Our target was a DUF5405 domain-containing protein, possibly just one domain of it: MKIDIGNYRIISDERQFIIQSIGYVTESKVTKKENIGKEKTKNLAYYTSFKNALKYLANKIVLDNDDIKIIMDKLNELERKIDNMEGKHYGRK

Our starting binder was an antibody Fv, with heavy and light variable domains: VH: EVQLVQSGAEVKKPGSSVKVSCKASGGTFILRPISWVRQAPGQGLEWMGGILPINGTTNYAQKFQGRVTITADESTSTAYMELSSLRSEDTAVYYCARIYSEYSNFYIDSWGQGTLVTVSS VL: NFMLTQPHSVSESPGKTVTISCTRSSGSIGKNFIYWYQQRPGSAPTTVIYRNNQRPSGVPDRFSGSIDSSSNSASLTISGLKTEDEADYYCQSAGNSITGLVFGGGTKLTVL

In silico complex, binder last:
């Protein structure tokens, strides 16, 4: 599985769920020009339970944002992506 | 499919408190705000307050500030609304509601069945 | 800070068209989306319009919503009225606080 929300991602393998931060390579004195703009990820946390991985990601969304309206929009987007992955649709287009 | 199932009707005396429960099934409890809306007999809908379960943040309508307490229990996927210092004008059907948020706007996409609270001496 | 005003009641014959207004007291009607709920007697409300003019799955296309900036109002229009449309209708906007909801006073639709 793979779910992206803002600068975060949940991925899974056969044993665990991994929370990643998503960044992009920017220009620096040590960066090759061909790598600028490429996606890079950093593993932040590991869980054997999807519920716990999801809770970690939801808490990161809350902590990263000062605007509660933005927080709620992102949490709703996250739920929508989970529902789509499971093939569920709740009376919206 | 999300379902919100509320606790049963209650009859209360003036000056007492009531606590209504709202158990959510389906969806992801901690991601969705739960609001409480009441409707007195023959009257319109009135927003009381809401909670964001992931961190327990609450917000209350000014009319109810100091009398209402909204809580959430993640382990049972249940929200609670407690209204204290009850008066006869608090007689109403109390609804819990799941809030959908998009584009920084909010609306109710799922309603509980309602809980009648009657306040009489 | 603002109110939504609806007519107390409206009535119309089966097969006809009715419009229910929702007027915002201060600030632009377009500042927030307008949502519409239908409530039949003894039942919880259900959503019939979201984001001004969108229909949820299962809501007939004879229900429509619109915004009129000149009168600072939103409207719910029901064409081809059926007796099952007899209900109370509420408009709603987001309030100034999170999860805050501002409801209109409600409109009783009678289908005669």
């Amino acid at each position: 599985m793979k779910i992206d929300i803002g600068n975060y991602r949940i991925i899974s393998d056969e044993r665990q769920f991994i929370i990643q931060s998503i960044g992009y390579v920017t220009e620096s004195k040590v960066t090759k020009k061909e790598n600028i703009g490429k996606e890079k990820t950093k593993n932040l946390a590991y869980y054997t339970s999807f519920k716990n991985a999801l809770k970690y990601l939801a808490n990161k969304i809350v902590l990263d944002n000062d605007d509660i309206k933005i927080i709620m929009d992102k949490l709703n987007e996250l739920e929508r992506k989970i529902d789509n992955m499971e093939g569920k649709h709740y009376g919206r287009k | 499919e999300v379902q919100l199932v509320q606790s049963g009707a209650e009859v209360k005396k003036p000056g007492s408190s009531v606590k209504v429960s709202c158990k959510a099934s389906g969806g992801t409890f901690i991601l969705r705000p739960i609001s409480w809306v009441r409707q007195a007999p023959g009257q319109g809908l009135e927003w009381m307050g809401g909670i964001l379960p992931i961190n327990g943040t609450t917000n209350y309508a000014q009319k109810f500030q100091g009398r209402v307490t909204i809580t959430a229990d993640e382990s049972t996927s249940t929200a609670y609304m407690e209204l204290s210092s009850l008066r006869s004008e608090d007689t109403a059907v109390y609804y819990c509601a799941r809030i959908y948020s998009e584009y920084s706007n909010f609306y109710i996409d799922s309603w509980g069945q309602g809980t009648l609270v009657t306040v009489s001496s | 800070n603002f109110m939504l005003t609806q007519p107390h009641s409206v009535s119309e014959s089966p097969g006809k068209t009715v419009t229910i207004s929702c007027t915002r007291s201060s600030g632009s009607i377009g500042k927030n989306f307008i949502y519409w709920y239908q409530q039949r007697p003894g039942s919880a409300p259900t959503t019939v319009i979201y984001r001004n003019n969108q229909r949820p799955s299962g809501v007939p296309d004879r229900f429509s919503g619109s915004i009129d900036s000149s009168s600072n109002s939103a409207s719910l229009t029901i064409s081809g009225l059926k007796t099952e449309d007899e209900a109370d209708y509420y408009c709603q906007s987001a309030g100034n606080s999170i999860t805050g909801l501002v409801f209109g006073g409600g409109t009783k639709l009678t289908v005669l």

The site was a largely helical surface running from K51 to E86, followed by a tail ending at K93. Bare residue names belong to the target, while H: and L: mark the antibody's heavy and light chains, each numbered sequentially rather than by an antibody scheme.

At the start, CDR-H1 lay against L54, L75, L78 and E79, and CDR-H2 against A58, N59 and L75. CDR-H3 hydrogen-bonded to D73 and N76 and reached R92, while the light chain touched I68, M72 and G91.

Every structure and binding outcome here came from prediction, and none was measured. Each variant was built on, and compared with, the best design so far, which we'll call the reference.

## Variant 1

With H:L52F + H:N55Y, predicted affinity stayed about level. The phenylalanine kept the leucine's contact with L75 and added I68 and M72. The tyrosine settled against V62, I68 and I71, where asparagine had only grazed V62. However, H:S101 and H:E102 lost hydrogen bonds to D73, which may have offset the broader hydrophobic coverage. The starting design remained the reference.

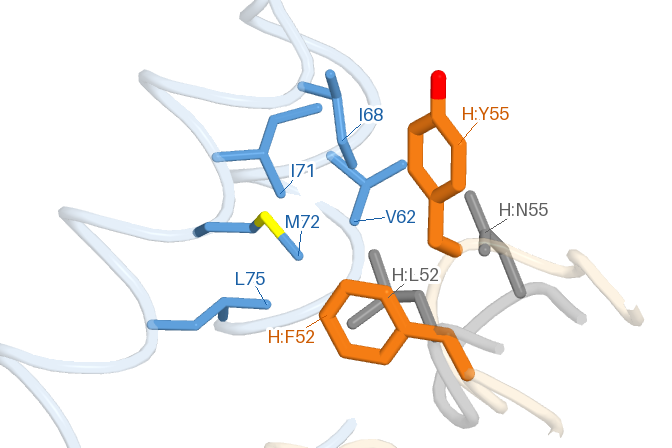
H:L52F + H:N55Y beside V62, I68, I71, M72 and L75, with old side chains gray, new ones orange and target residues blue. Dashes in these pictures mark polar contacts in a single prediction; the text goes by what most predictions agree on, which may be fewer bonds.

## Variant 2

H:T28K + H:S104G + H:Y107E raised predicted affinity. The lysine stayed against L54 and traded threonine's backbone hydrogen bond to E79 for a salt bridge with E86, although it also came near the positive K88. The glutamate formed a salt bridge with R92, which tyrosine had hardly reached, while H:D109 lost its own bridge to that arginine.

Glycine gave up serine's packing against K69 and its hydrogen bonds to D73, and H:F106 also left K69. The new charge pairs plausibly outweighed these losses, though no swap was tested alone. All three were carried forward as the new reference.

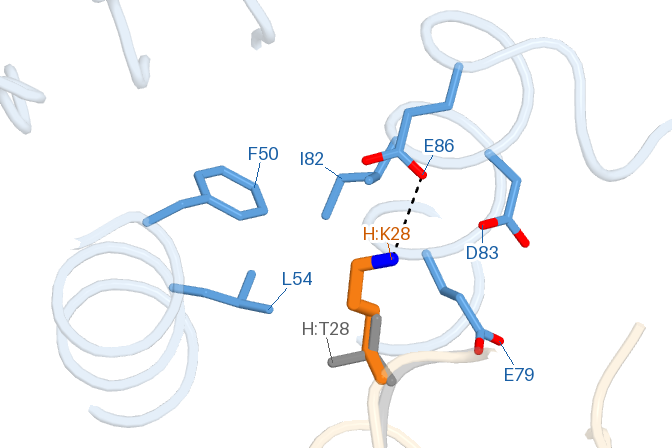
H:T28K among L54, E79, I82, D83 and E86.

## Variant 3

H:R32P + H:Y103F made the design far less likely to bind, by the model. In the reference, H:R32 had hydrogen-bonded to N76 and paired with E79, while H:Y103 held D73 through its backbone. The variant could not be placed reliably, so its contacts were unknown. Proline is the more natural suspect, since it removes the charge and constrains CDR-H1, whereas phenylalanine can offer the same backbone bond.

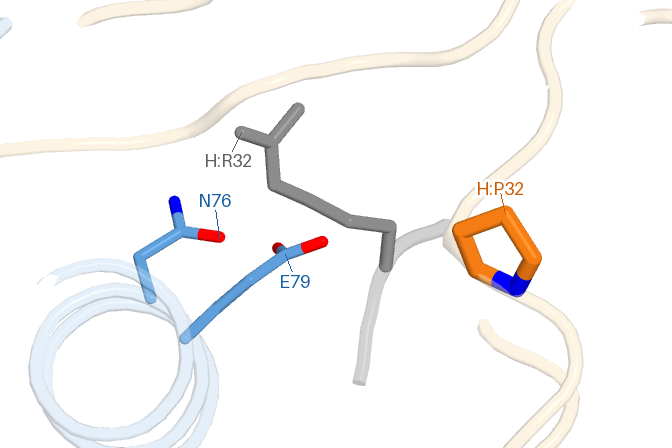
H:R32P beside N76 and E79.

## Variant 4

Predicted affinity fell with H:K28T + H:R32Y. Threonine hydrogen-bonded to E79 but gave up the bridge to E86. Tyrosine merely brushed N76, with nothing to replace arginine's bridge to E79. H:R98 lost its bridge to E79 too, and H:L31 slipped off L54. This acidic stretch of helix seemed to prefer positive partners.

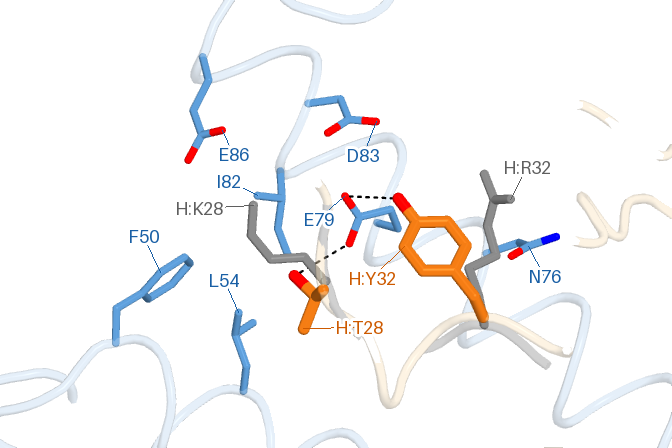
H:K28T + H:R32Y near L54, N76, E79 and E86.

## Variant 5

H:E102Y + H:G104S lowered predicted affinity. H:E102 had only skimmed D73 and N76, and tyrosine likewise skimmed D73. Serine regained packing against K69, but not its earlier hydrogen bonds to D73. Meanwhile, H:K28 moved from L54 toward E79, I82 and D83, and H:I54 left V62. These mixed changes did not clearly explain the decline.

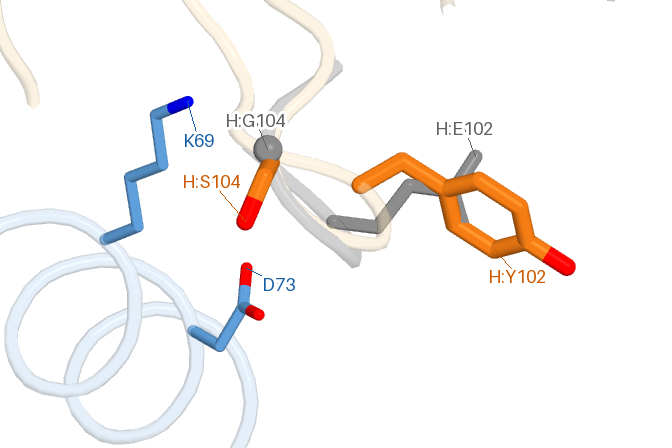
H:E102Y + H:G104S beside K69 and D73.

## Variant 6

For H:I54W + H:E102V, predicted affinity fell sharply. The isoleucine in CDR-H2 had rested against A58, N59 and V62, whereas the glutamate had made little contact. No dependable complex emerged. Tryptophan may have fitted that helical patch poorly, but an effect of valine on the shape of CDR-H3 could not be excluded.

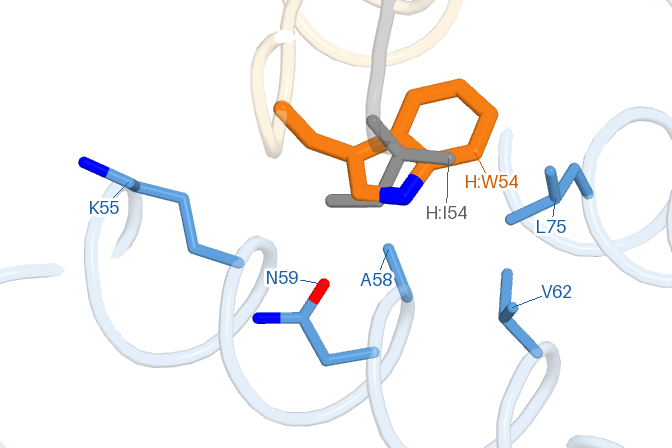
H:I54W among K55, A58, N59, V62 and L75.

## Variant 7

By the model, H:Y100T + H:E107D + L:I98W was less likely to bind. Threonine lost the tyrosine's packing against N76 and its hydrogen bond to R80. Aspartate, a carbon shorter than glutamate, no longer bridged to R92, suggesting that reach mattered as well as charge. In CDR-L3, tryptophan contacted M72 where isoleucine had contacted I68. Elsewhere, H:L31 left L78 and H:L52 left L75, so the losses were widely spread.

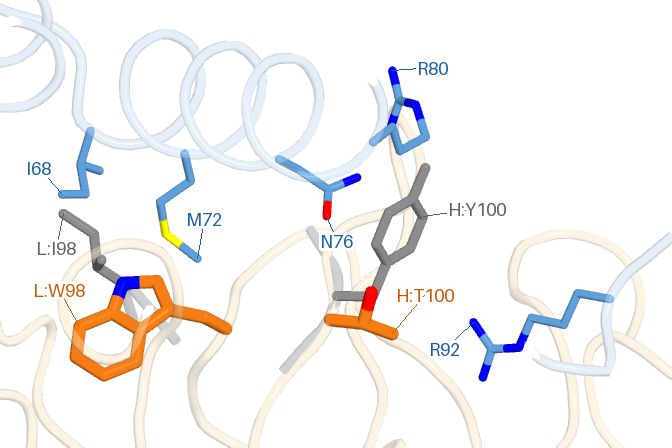
H:Y100T + L:I98W with I68, M72, N76, R80 and R92.

## Variant 8

H:K28M + H:L31V + L:P56E brought predicted affinity down. The original residues had supplied the bridge to E86, packing against L54, L78 and E79, and a contact with R92, respectively. The new arrangement was too uncertain to read. Methionine cannot form a salt bridge and valine has less reach than leucine, so either could have contributed, as could the change in CDR-L2.

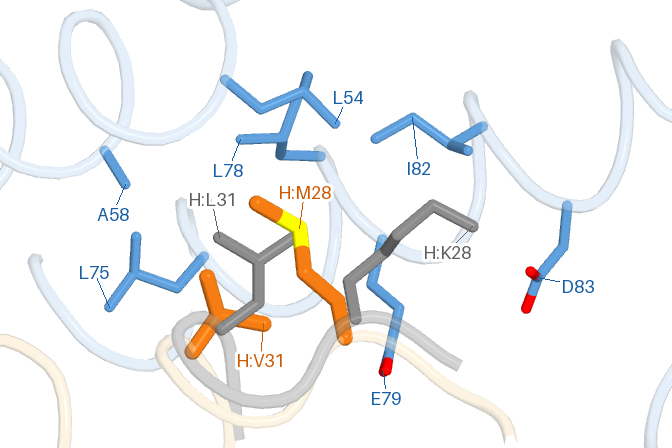
H:K28M + H:L31V near L54, L75, L78, E79 and I82.

## Variant 9

A steep fall in predicted affinity followed H:S101Y + L:Y50V. The small serine had sat against M72 with its backbone bonded to N76. The framework tyrosine had held the target's tail, bonding to the backbone of G91 and leaning on R92. Without a trustworthy structure, we can only suppose that one swap crowded the helix, the other released the tail, or both.

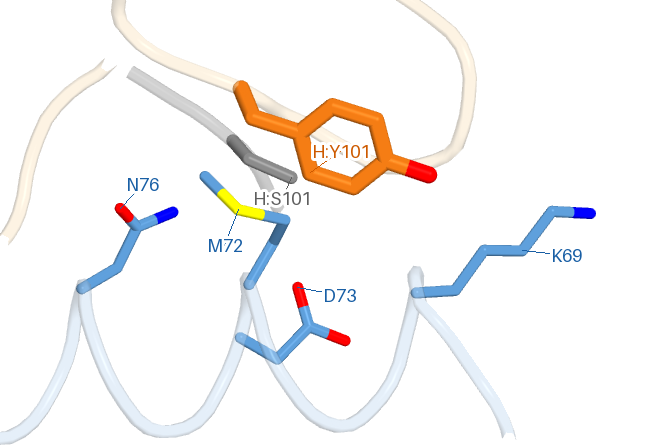
H:S101Y beside K69, M72, D73 and N76.

## Variant 10

H:L31E + L:P56F left the antibody much less likely to bind, by the model. H:L31 had nestled among L54, L78 and E79, and L:P56 had touched R92. The prediction settled on no convincing placement. A carboxylate between hydrophobic side chains and another acid should be costly, although the light-chain swap may have shared the blame.

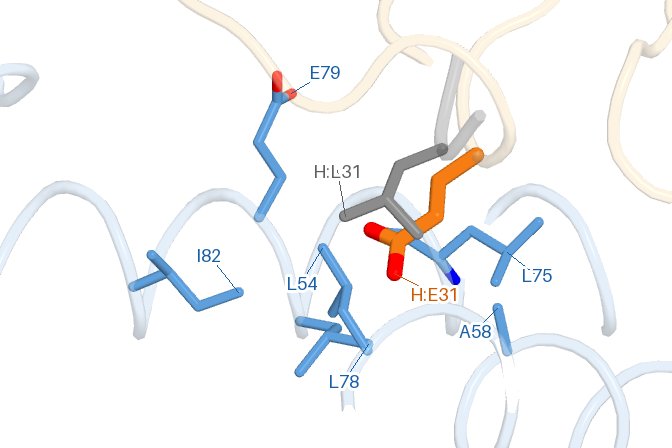
H:L31E, laid onto the earlier design's pose, among L54, L75, L78 and E79.

## Variant 11

Predicted affinity dropped heavily with H:I54M + H:N55Y. Both original residues had contacted V62, with isoleucine also covering A58 and N59. New contacts could not be assigned with confidence. H:N55Y had been tolerated in variant 1, which pointed toward the flexible methionine or the combination, though the surrounding sequence also differed.

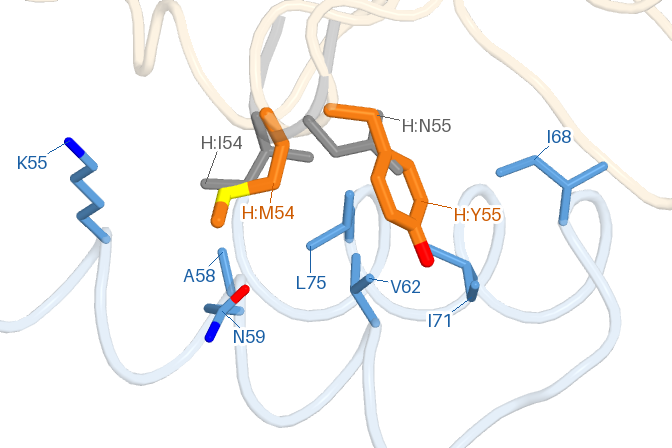
H:I54M + H:N55Y near A58, N59, V62, I68 and I71.

## Variant 12

The model rated H:I54Y + H:N55V far less likely to bind. These swaps replaced the same neighbors facing A58, N59 and V62, and again the binding geometry was unresolved. Asparagine can adopt turn conformations that suit branched valine poorly, so the loop may have been distorted, but this pair could not separate that from an effect of tyrosine.

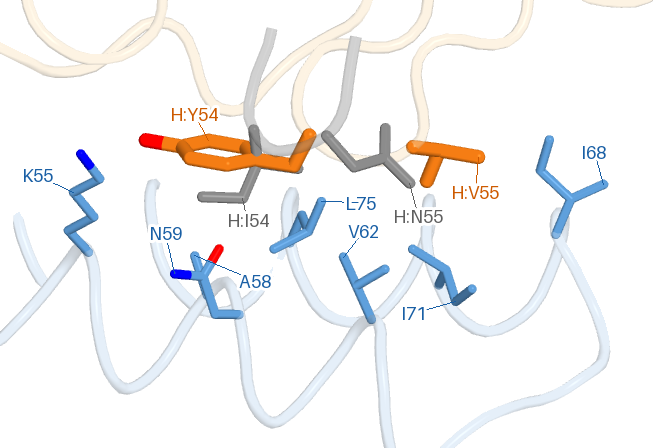
H:I54Y + H:N55V near A58, N59, V62, I68 and I71.

## Variant 13

H:P33Y + H:I54Y left predicted affinity essentially unchanged. H:Y33 kept proline's contact with M72 and added I68. H:Y54 preserved isoleucine's packing, reached K55 and hydrogen-bonded to N59. Against those gains, H:K28 and H:L31 both lost L54. So a large ring could fit at H:54, suggesting that the trouble in variant 12 involved valine or the pairing. Neither swap was kept.

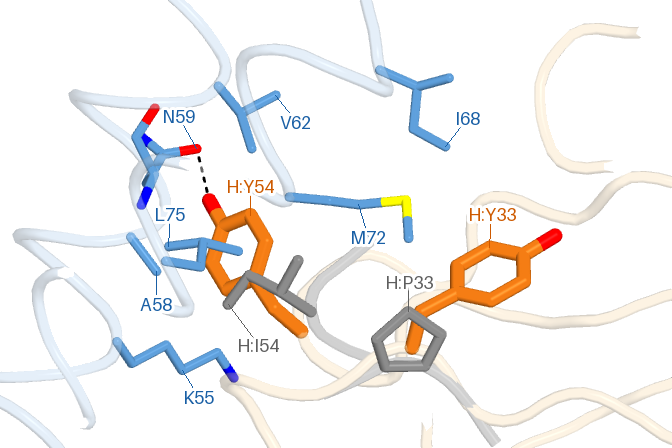
H:P33Y + H:I54Y with K55, A58, N59, V62, I68 and M72.

## Variant 14

With H:K28T + H:Y100E + H:E107Y, predicted affinity declined. H:E100 hydrogen-bonded to N76 and formed a salt bridge with R80, engaging the same partners as the tyrosine had. But the two reversions removed the bridges to E86 and R92, and L:Y50 lost R92 as well. The new charge pair apparently could not make up for those losses and the missing ring.

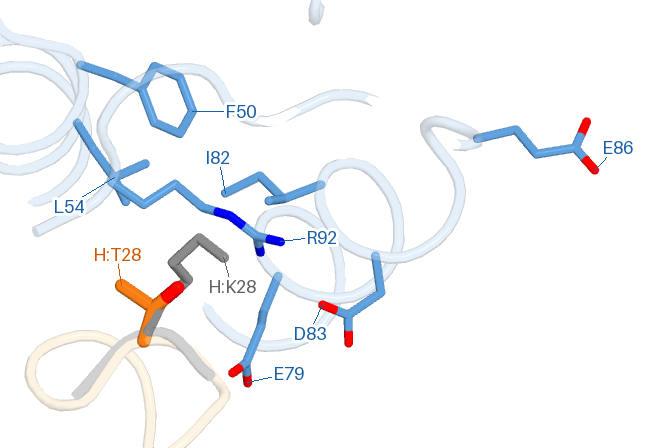
H:K28T with L54, E79, I82, E86 and R92.

## Variant 15

H:I54L + H:Y100D + L:I98V sent predicted affinity far down. The replaced residues had covered the A58 patch, N76 and R80, and I68, respectively, and the variant yielded no reliable complex. The aliphatic swaps looked conservative but changed branching or reach, while aspartate removed a broad ring. Which mattered most remained unclear.

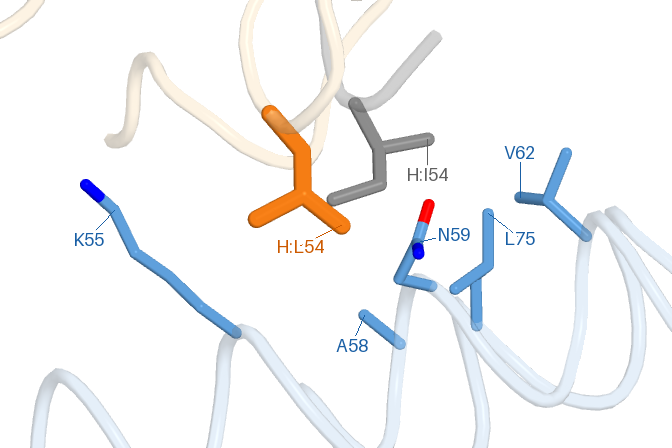
H:I54L among K55, A58, N59, V62 and L75.

## Variant 16

With H:P33A + H:Y100F, predicted affinity rose greatly. Alanine kept proline's contact with M72. Phenylalanine stayed against N76 and packed against R80 in place of tyrosine's hydrogen bond, while H:F106 regained K69.

These modest changes did not fully explain so large a gain. Alanine may have relaxed CDR-H1, or the ring may have seated better without its hydroxyl. Both swaps entered the reference, with neither earning separate credit.

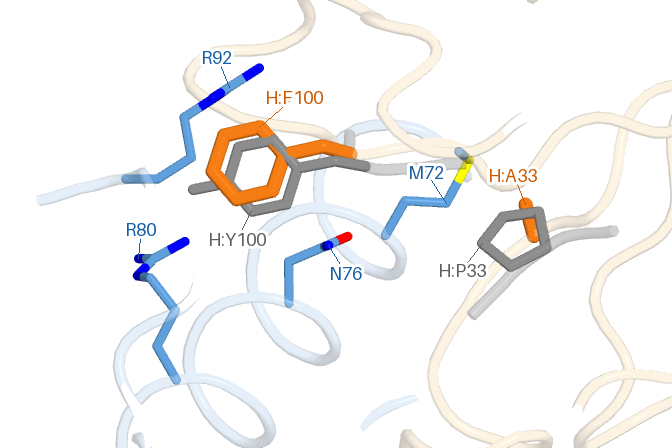
H:P33A + H:Y100F beside M72, N76, R80 and R92.

## What the predictions favored

The best design overall was variant 16, carrying H:T28K + H:P33A + H:Y100F + H:S104G + H:Y107E. By the model, it was far more likely to bind than the starting antibody, though confidence in its interface was only moderate.

Its sequence was: VH: EVQLVQSGAEVKKPGSSVKVSCKASGGKFILRAISWVRQAPGQGLEWMGGILPINGTTNYAQKFQGRVTITADESTSTAYMELSSLRSEDTAVYYCARIFSEYGNFEIDSWGQGTLVTVSS VL: NFMLTQPHSVSESPGKTVTISCTRSSGSIGKNFIYWYQQRPGSAPTTVIYRNNQRPSGVPDRFSGSIDSSSNSASLTISGLKTEDEADYYCQSAGNSITGLVFGGGTKLTVL

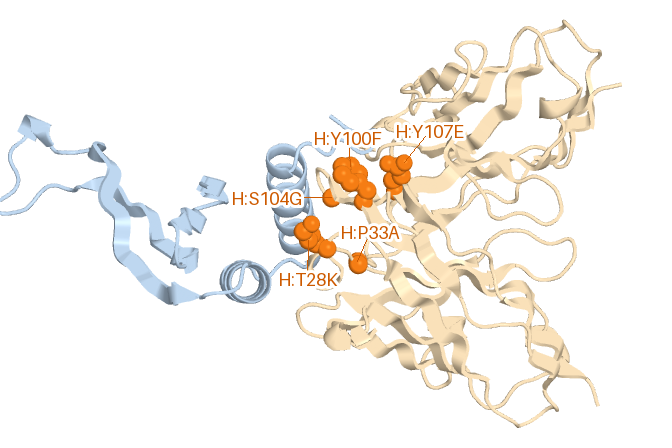
The whole final complex, with the target pale blue, the binder pale orange and side chains that differ from the start as orange spheres.

So what did this target want? The predictions favored a hydrophobic center: leucine at H:31 against L54, L75 and L78, leucine at H:52 against L75, and isoleucine at H:54 against A58 and V62. Around it, they favored complementary charges with enough reach, namely H:K28 for E86, H:R32 and H:R98 for E79, and H:E107 for R92.

In CDR-H3, the preferred arrangement had phenylalanine at H:100 against N76 and R80, serine at H:101, backbone hydrogen bonds to D73, and H:F106 over K69 and M72. A small alanine at H:33 accompanied it.

Because swaps always came in groups, the cautions are inferences. The predictions disfavored designs that removed those salt bridges, put an acid at H:31, crowded H:101, replaced the ring at H:100 with a polar or acidic side chain, or changed H:54 and H:55 together. Extra aromatic packing brought no net predicted gain when established contacts were lost elsewhere.